# A nanobody against a bacterial deaminase

Target deaminase: MTKKDKTYFNAARAVSEMSDFEKHHIGCVVVYGHRIISSGCNIMKTHPLQKELNKERFDGDTNHFLHAETSALLPLINRKDINWKDVQVYIYREWKDGTKAISKPCPGCRKLIKSLGIKKINYTTDNGYIQETFD

Starting nanobody, numbered sequentially: QVQLVESGGGLVQAGGSLRLSCAASGIEDIDFLMAWYRQDPGKQRALVARIMNFMMTGYDDSVKGRFTISRDNAKNTVHLQMNSLKPEDTAVYYCNAFDLETFEKYWGQGTQVTVSS

Folding the sequences together gives this model.
Amino acid sequence: MTKKDKTYFNAARAVSEMSDFEKHHIGCVVVYGHRIISSGCNIMKTHPLQKELNKERFDGDTNHFLHAETSALLPLINRKDINWKDVQVYIYREWKDGTKAISKPCPGCRKLIKSLGIKKINYTTDNGYIQETFD
Amino acid sequence: QVQLVESGGGLVQAGGSLRLSCAASGIEDIDFLMAWYRQDPGKQRALVARIMNFMMTGYDDSVKGRFTISRDNAKNTVHLQMNSLKPEDTAVYYCNAFDLETFEKYWGQGTQVTVSS
């Protein structure tokens, strides 16, 4: 993990503290041109895009509360000046005791990320982090 | 350099409304956590409301349902709509910007809000 990766995960952690969920706080930052251009956290607020993306889920969850990834990407989805293959997403989750938790994007958020053309995502695990590259 | 300029404070009767504005400069194309704090005499500044982007807001319990924070990215302006004001809302209100990359905080000079009964 590079120094820049640590900076972006630290930013995502700070964003996660804005979450209004009781049990898990997830933060997401969107990086382009070595700068954070958008951020978001999981929030207890419904949105039509999240409802559409949730059709990729099979767990019977009918909640359409915004996920961190959707919250962070929503302000950007209609931008025409972004070269999406150069965008990276950083997702941070921690347990109540401050230890890192798994923040792998759900199938719906993964579909959104791929549909925009984003090639790299970075997320936390229980013991570290993972970078995925999409082909 | 980051600069924050507050406006919109003043004297208002209980039950009235005020709209605070914070004009931000030096933050173009960088996402900052923006917030309003208040300071009572002899106390530390306390968070009133914060906003990360258009959809993520947080409020102190004492102002929920009465205050609304909003952000206009085109004008780099943050607003605090203060409705149903109470004498307890009397304080100096400060705009705050938090840099997610450096963790540096920037403050305006503050604007006085006075609510008479």

All structures and effects on binding here are a model's predictions, not measurements.

## CDR1 and CDR3 contacts

The first variant, D29->L + I30->L + L100->Y, underperforms the starting design badly in silico. Originally, binder I30 rests against target R35, and L100 against target V15. Tyrosine may be too bulky there, but with no reliable pose the cause is uncertain.

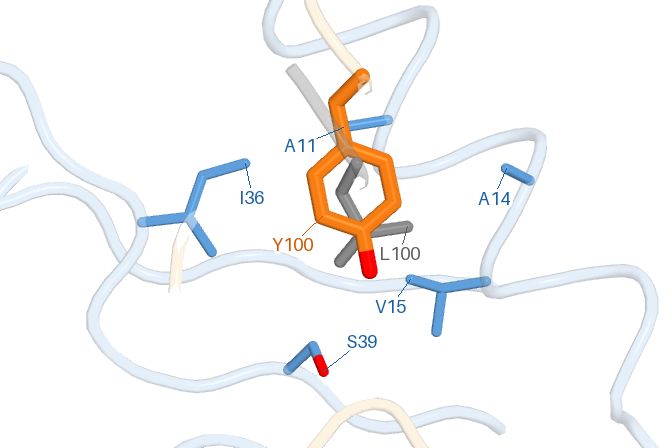
L100->Y near target V15 and I36, with old side chains gray, new ones orange and target residues blue. In every panel, a dashed line is a polar contact in that particular model; the text follows the consensus of the predictions, so the two can differ.

N53->L + E101->L + F103->N also brings a large predicted loss and no trustworthy pose. In the starting design, binder N53 and E101 hydrogen-bond to the backbone of target S39 and I36, respectively, while F103 lies against target N10. Leucine side chains cannot form such bonds, which may contribute.

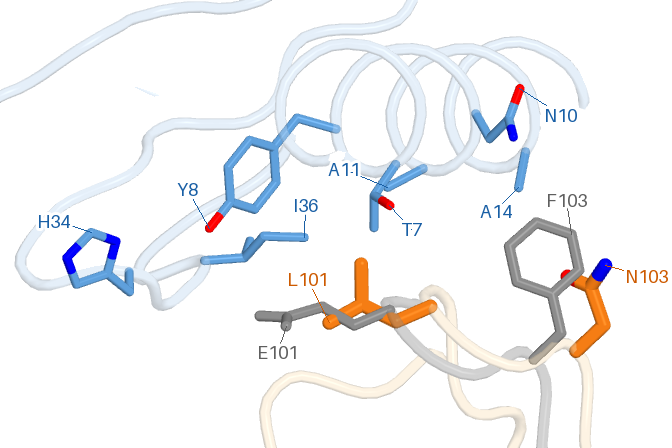
E101->L + F103->N near target T7, N10 and I36.

## CDR2 and the surface around target M18

With M56->I + G58->K, predicted affinity rises sharply, and this variant becomes the current lead. Binder I56 keeps methionine's contacts with target G40, C41 and I43 and adds M18. Where glycine made no lasting contact, the long K58 reaches the backbone of target E17 and donates a hydrogen bond. Either swap could account for the gain.

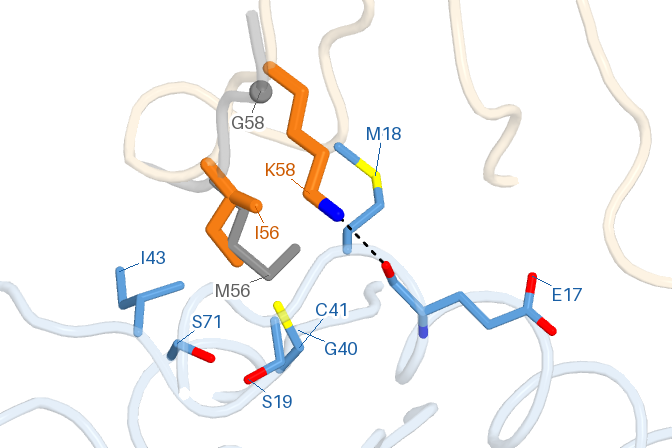
M56->I + G58->K near target E17, M18, C41 and I43.

R50->K + F54->L + K58->N makes the modelled interaction much weaker than the current lead's. Binder position 50 still touches target M18, and position 54 remains unengaged. The clearest change is the lost bond to target E17, which the shorter N58 probably cannot reach.

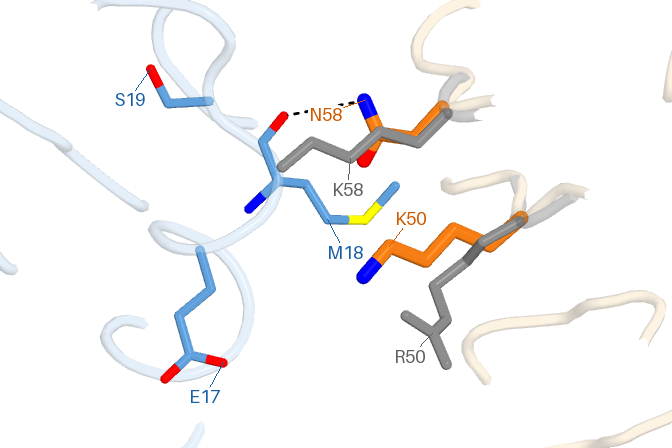
K58->N + R50->K near target E17 and M18.

## The target's 36–39 strand and neighboring helix

I30->V + F103->P is expected to reduce affinity. Binder V30 gives up a marginal contact with target I36, and proline loses the phenyl ring's contacts with target N10 and A14. Binder L33 also leaves target M18. The smaller side chains apparently cover less of the target.

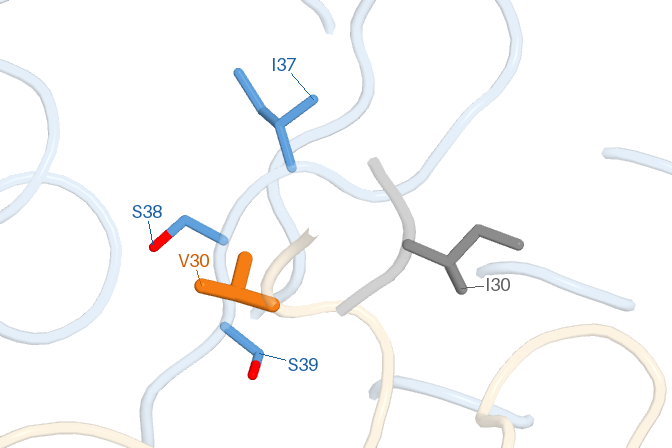
I30->V near target I37, S38 and S39, with the old binder superimposed on the new pose.

D31->E + F103->L likewise underperforms in silico. Binder D31 pairs backbone to backbone with target I36 and hydrogen-bonds to both the side chain and backbone of target S39. Glutamate, one carbon longer, keeps only the bond to the S39 side chain, suggesting a poorer fit along the strand. Binder L103 merely grazes target N10.

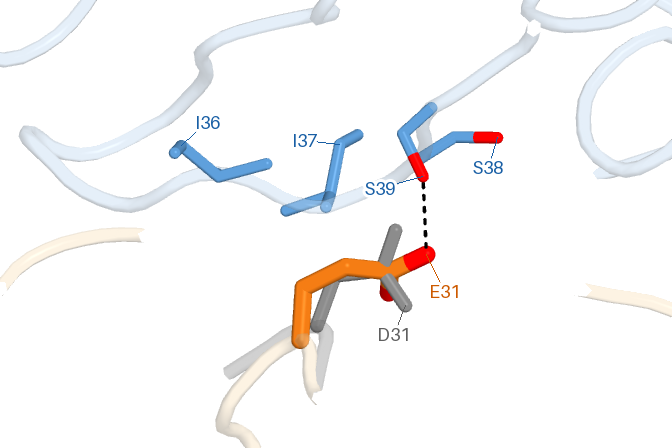
D31->E beside target I36, I37, S38 and S39.

I30->Q + F54->N yields a predicted gain and becomes the current lead. Binder Q30 brushes target R35 as well as I36, and the previously unengaged position 54 now lightly touches target K45. Polar groups may suit these peripheral sites, but such faint contacts do not explain the gain.

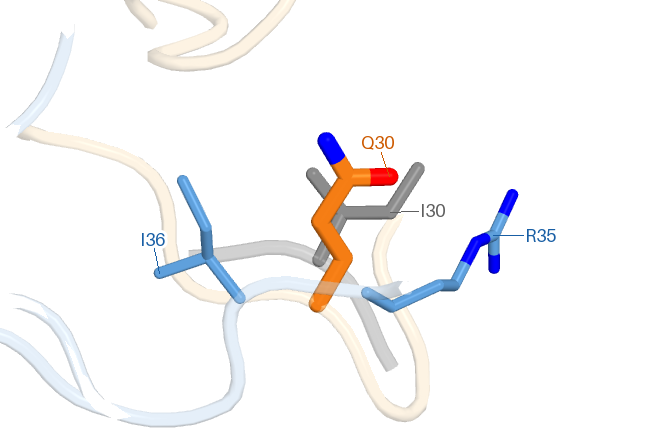
I30->Q near target R35 and I36.

Predicted affinity falls with R50->Y + E101->K + F103->Y, and the nanobody docks differently. Binder Y50 and Y103 gain hydrogen bonds to target S39 and E17, respectively. However, K101 trades glutamate's contacts with target T7 and I36 for a backbone bond to target N10. New hydrogen bonds need not compensate for a disrupted fit.

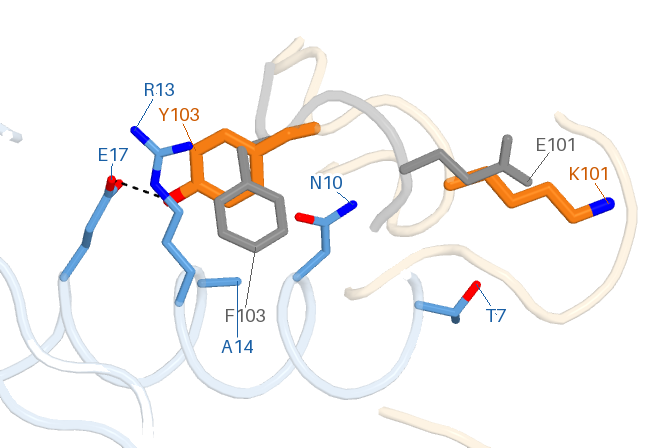
F103->Y + E101->K near target T7, N10, R13 and E17, with the old binder overlaid on the new pose.

I51->R + L100->F + F103->I produces a large predicted loss, without a dependable pose. In the current lead, binder L100 nestles against target V15 and I36. This second aromatic replacement hints at limited room, although a charge at position 51 or the loss of the ring at 103 could also be responsible.

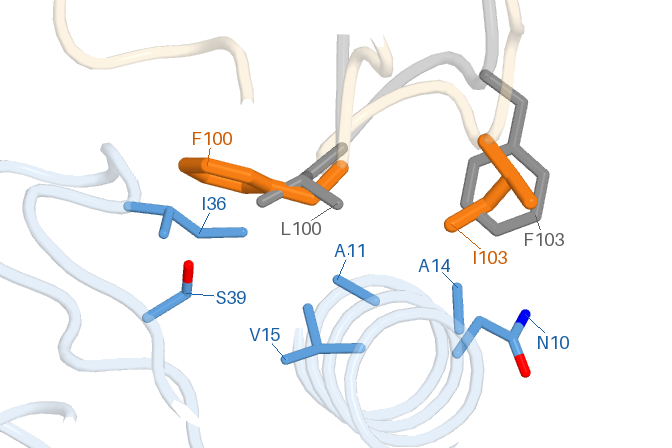
L100->F + F103->I near target N10, A14, V15 and I36.

The variant Q30->I + E101->L + F103->Q outperforms the current lead in silico and replaces it. The restored binder I30 lies against target I36 and I37. Binder L101 loses glutamate's hydrogen bond but adds target Y8 to T7 and I36, a largely nonpolar patch that plausibly suits leucine. Q103 retains target N10. Elsewhere, binder N54 and K58 gain bonds to the backbone of target S39 and S19, respectively, so credit cannot go to one swap. E101->L also appeared in the second variant, so its companions may have caused that loss.

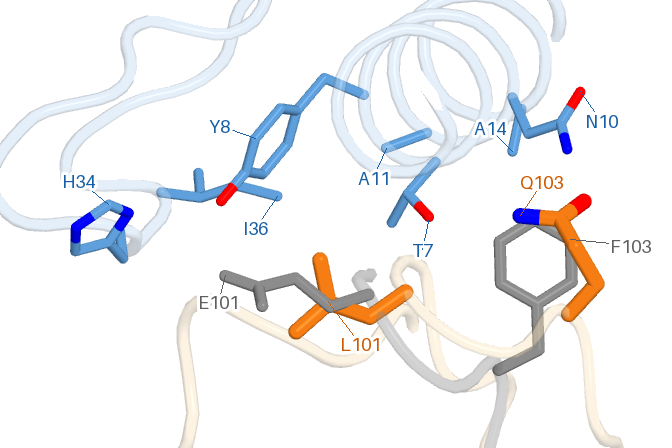
E101->L + F103->Q near target T7, Y8, N10 and I36.

## CDR2 and the loop at target S19

The modelled interaction gets far weaker with I51->V + T57->S + K58->Y, and the pose shifts. All three binder positions lose their hold on target M18, which was faint for 51 and 57. Tyrosine also forfeits lysine's bonds to the backbone of target E17 and S19, probably the greater cost.

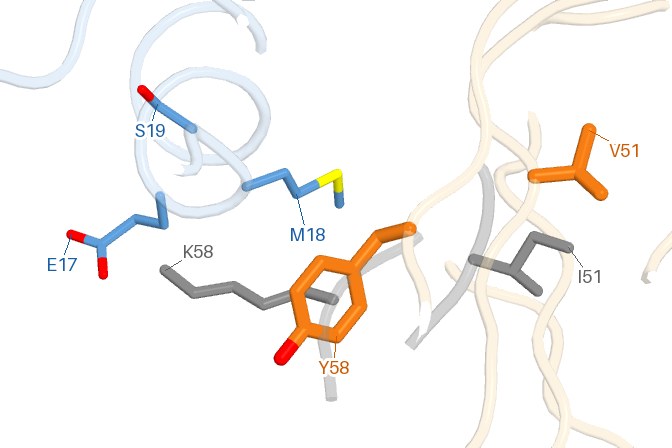
K58->Y + I51->V near target E17, M18 and S19.

M52->L + K58->L is expected to reduce affinity greatly. Binder L52 preserves methionine's contacts with target V15, M18 and S39. L58 still touches target M18 but has no amine to bond with E17 and S19, and binder N54 loses its bond to target S39. Nonpolar contact alone seems insufficient here.

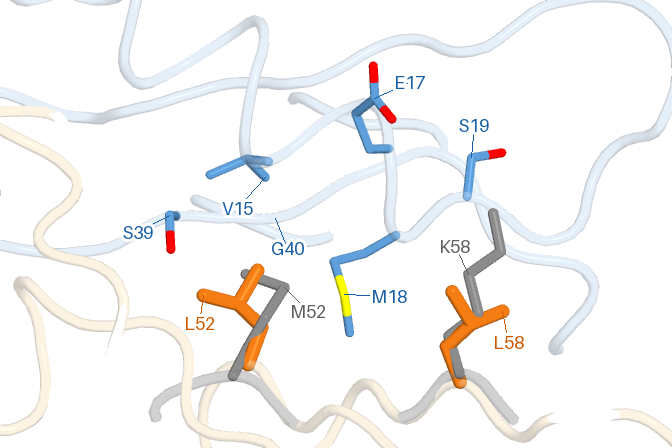
M52->L + K58->L near target V15, E17, M18 and S19.

D31->Q + I56->Y + K58->I carries another large predicted loss. Binder position 31, by now only skimming target I36, disengages. Y56 bonds to the backbone of target S71 but abandons M18 and C41, while I58 loses both of lysine's bonds. A new salt bridge between binder E28 and target R35 apparently cannot offset these changes.

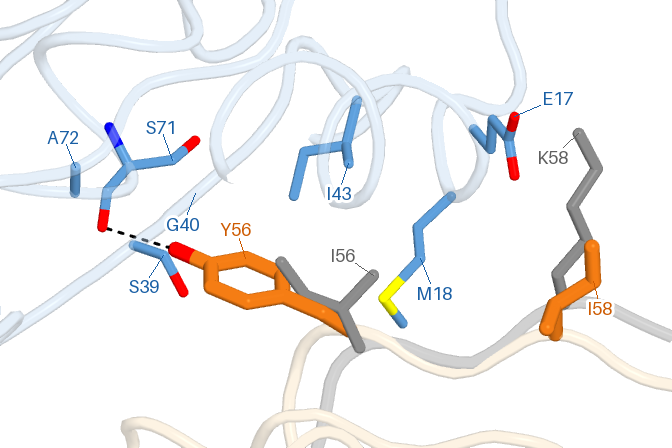
I56->Y + K58->I near target E17, M18, I43 and S71.

## The patches at target Y8 and M18

Under R50->D + L101->M, predicted affinity falls steeply. Both binder positions keep their partners: target M18 for 50, and target T7, Y8 and I36 for 101. The cause may be indirect, since binder K58 loses its bond to target S19. Aspartate might also be repelled by target E17.

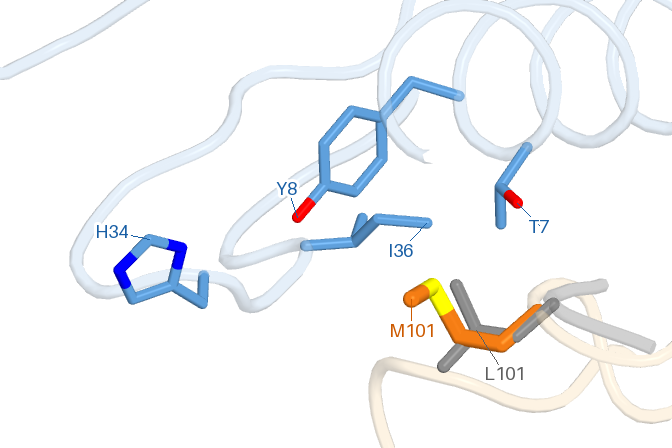
L101->M near target T7, Y8 and I36.

I51->Y + M52->K + L101->I underperforms by a wide margin in silico. Binder Y51, like isoleucine, scarcely reaches target M18. K52 hydrogen-bonds to target S39 but leaves V15 and M18, a nonpolar surface that presumably disfavors charge. Binder I101, branched nearer its backbone than leucine, no longer reaches target Y8.

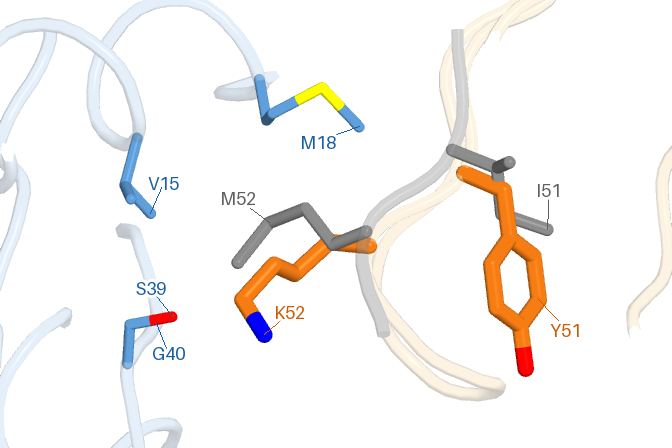
M52->K + I51->Y near target V15, M18 and S39.

## What the target wants

The best design carries F54->N + M56->I + G58->K + E101->L + F103->Q and, with a confidently modelled interface, far outperforms the start in silico.

Final nanobody: QVQLVESGGGLVQAGGSLRLSCAASGIEDIDFLMAWYRQDPGKQRALVARIMNNMITKYDDSVKGRFTISRDNAKNTVHLQMNSLKPEDTAVYYCNAFDLLTQEKYWGQGTQVTVSS

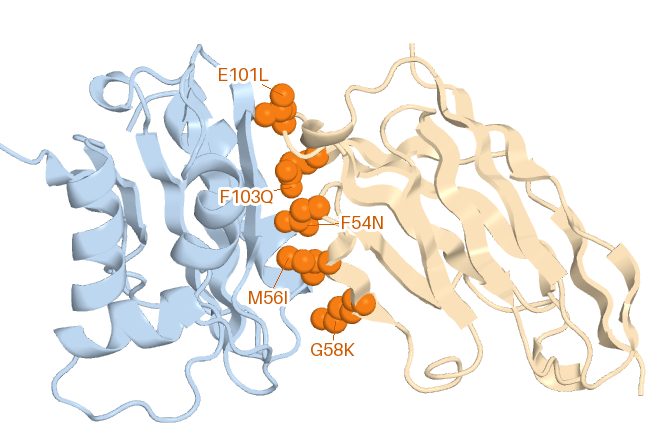
The final complex, with the target pale blue, the binder pale orange and side chains that differ from the start as orange spheres.

The predictions favor flexible or branched nonpolar side chains over the target's helix and strand. Binder M52 and I56 flank target M18, L100 covers target A11 and V15, L101 meets target T7, Y8 and I36, and I30 lies on target I36 and I37.

They also favor hydrogen-bond donors that reach the target's backbone: binder N54 for target S39 and, especially, the long K58 for target E17 and S19. Every variant replacing that lysine shows a large predicted loss, as does one or another replacement of binder R50.

The predictions argue against aromatic rings at binder position 100, charge at 52, acid at 50 and lengthening D31. Because swaps always come in groups, each of these preferences remains an inference.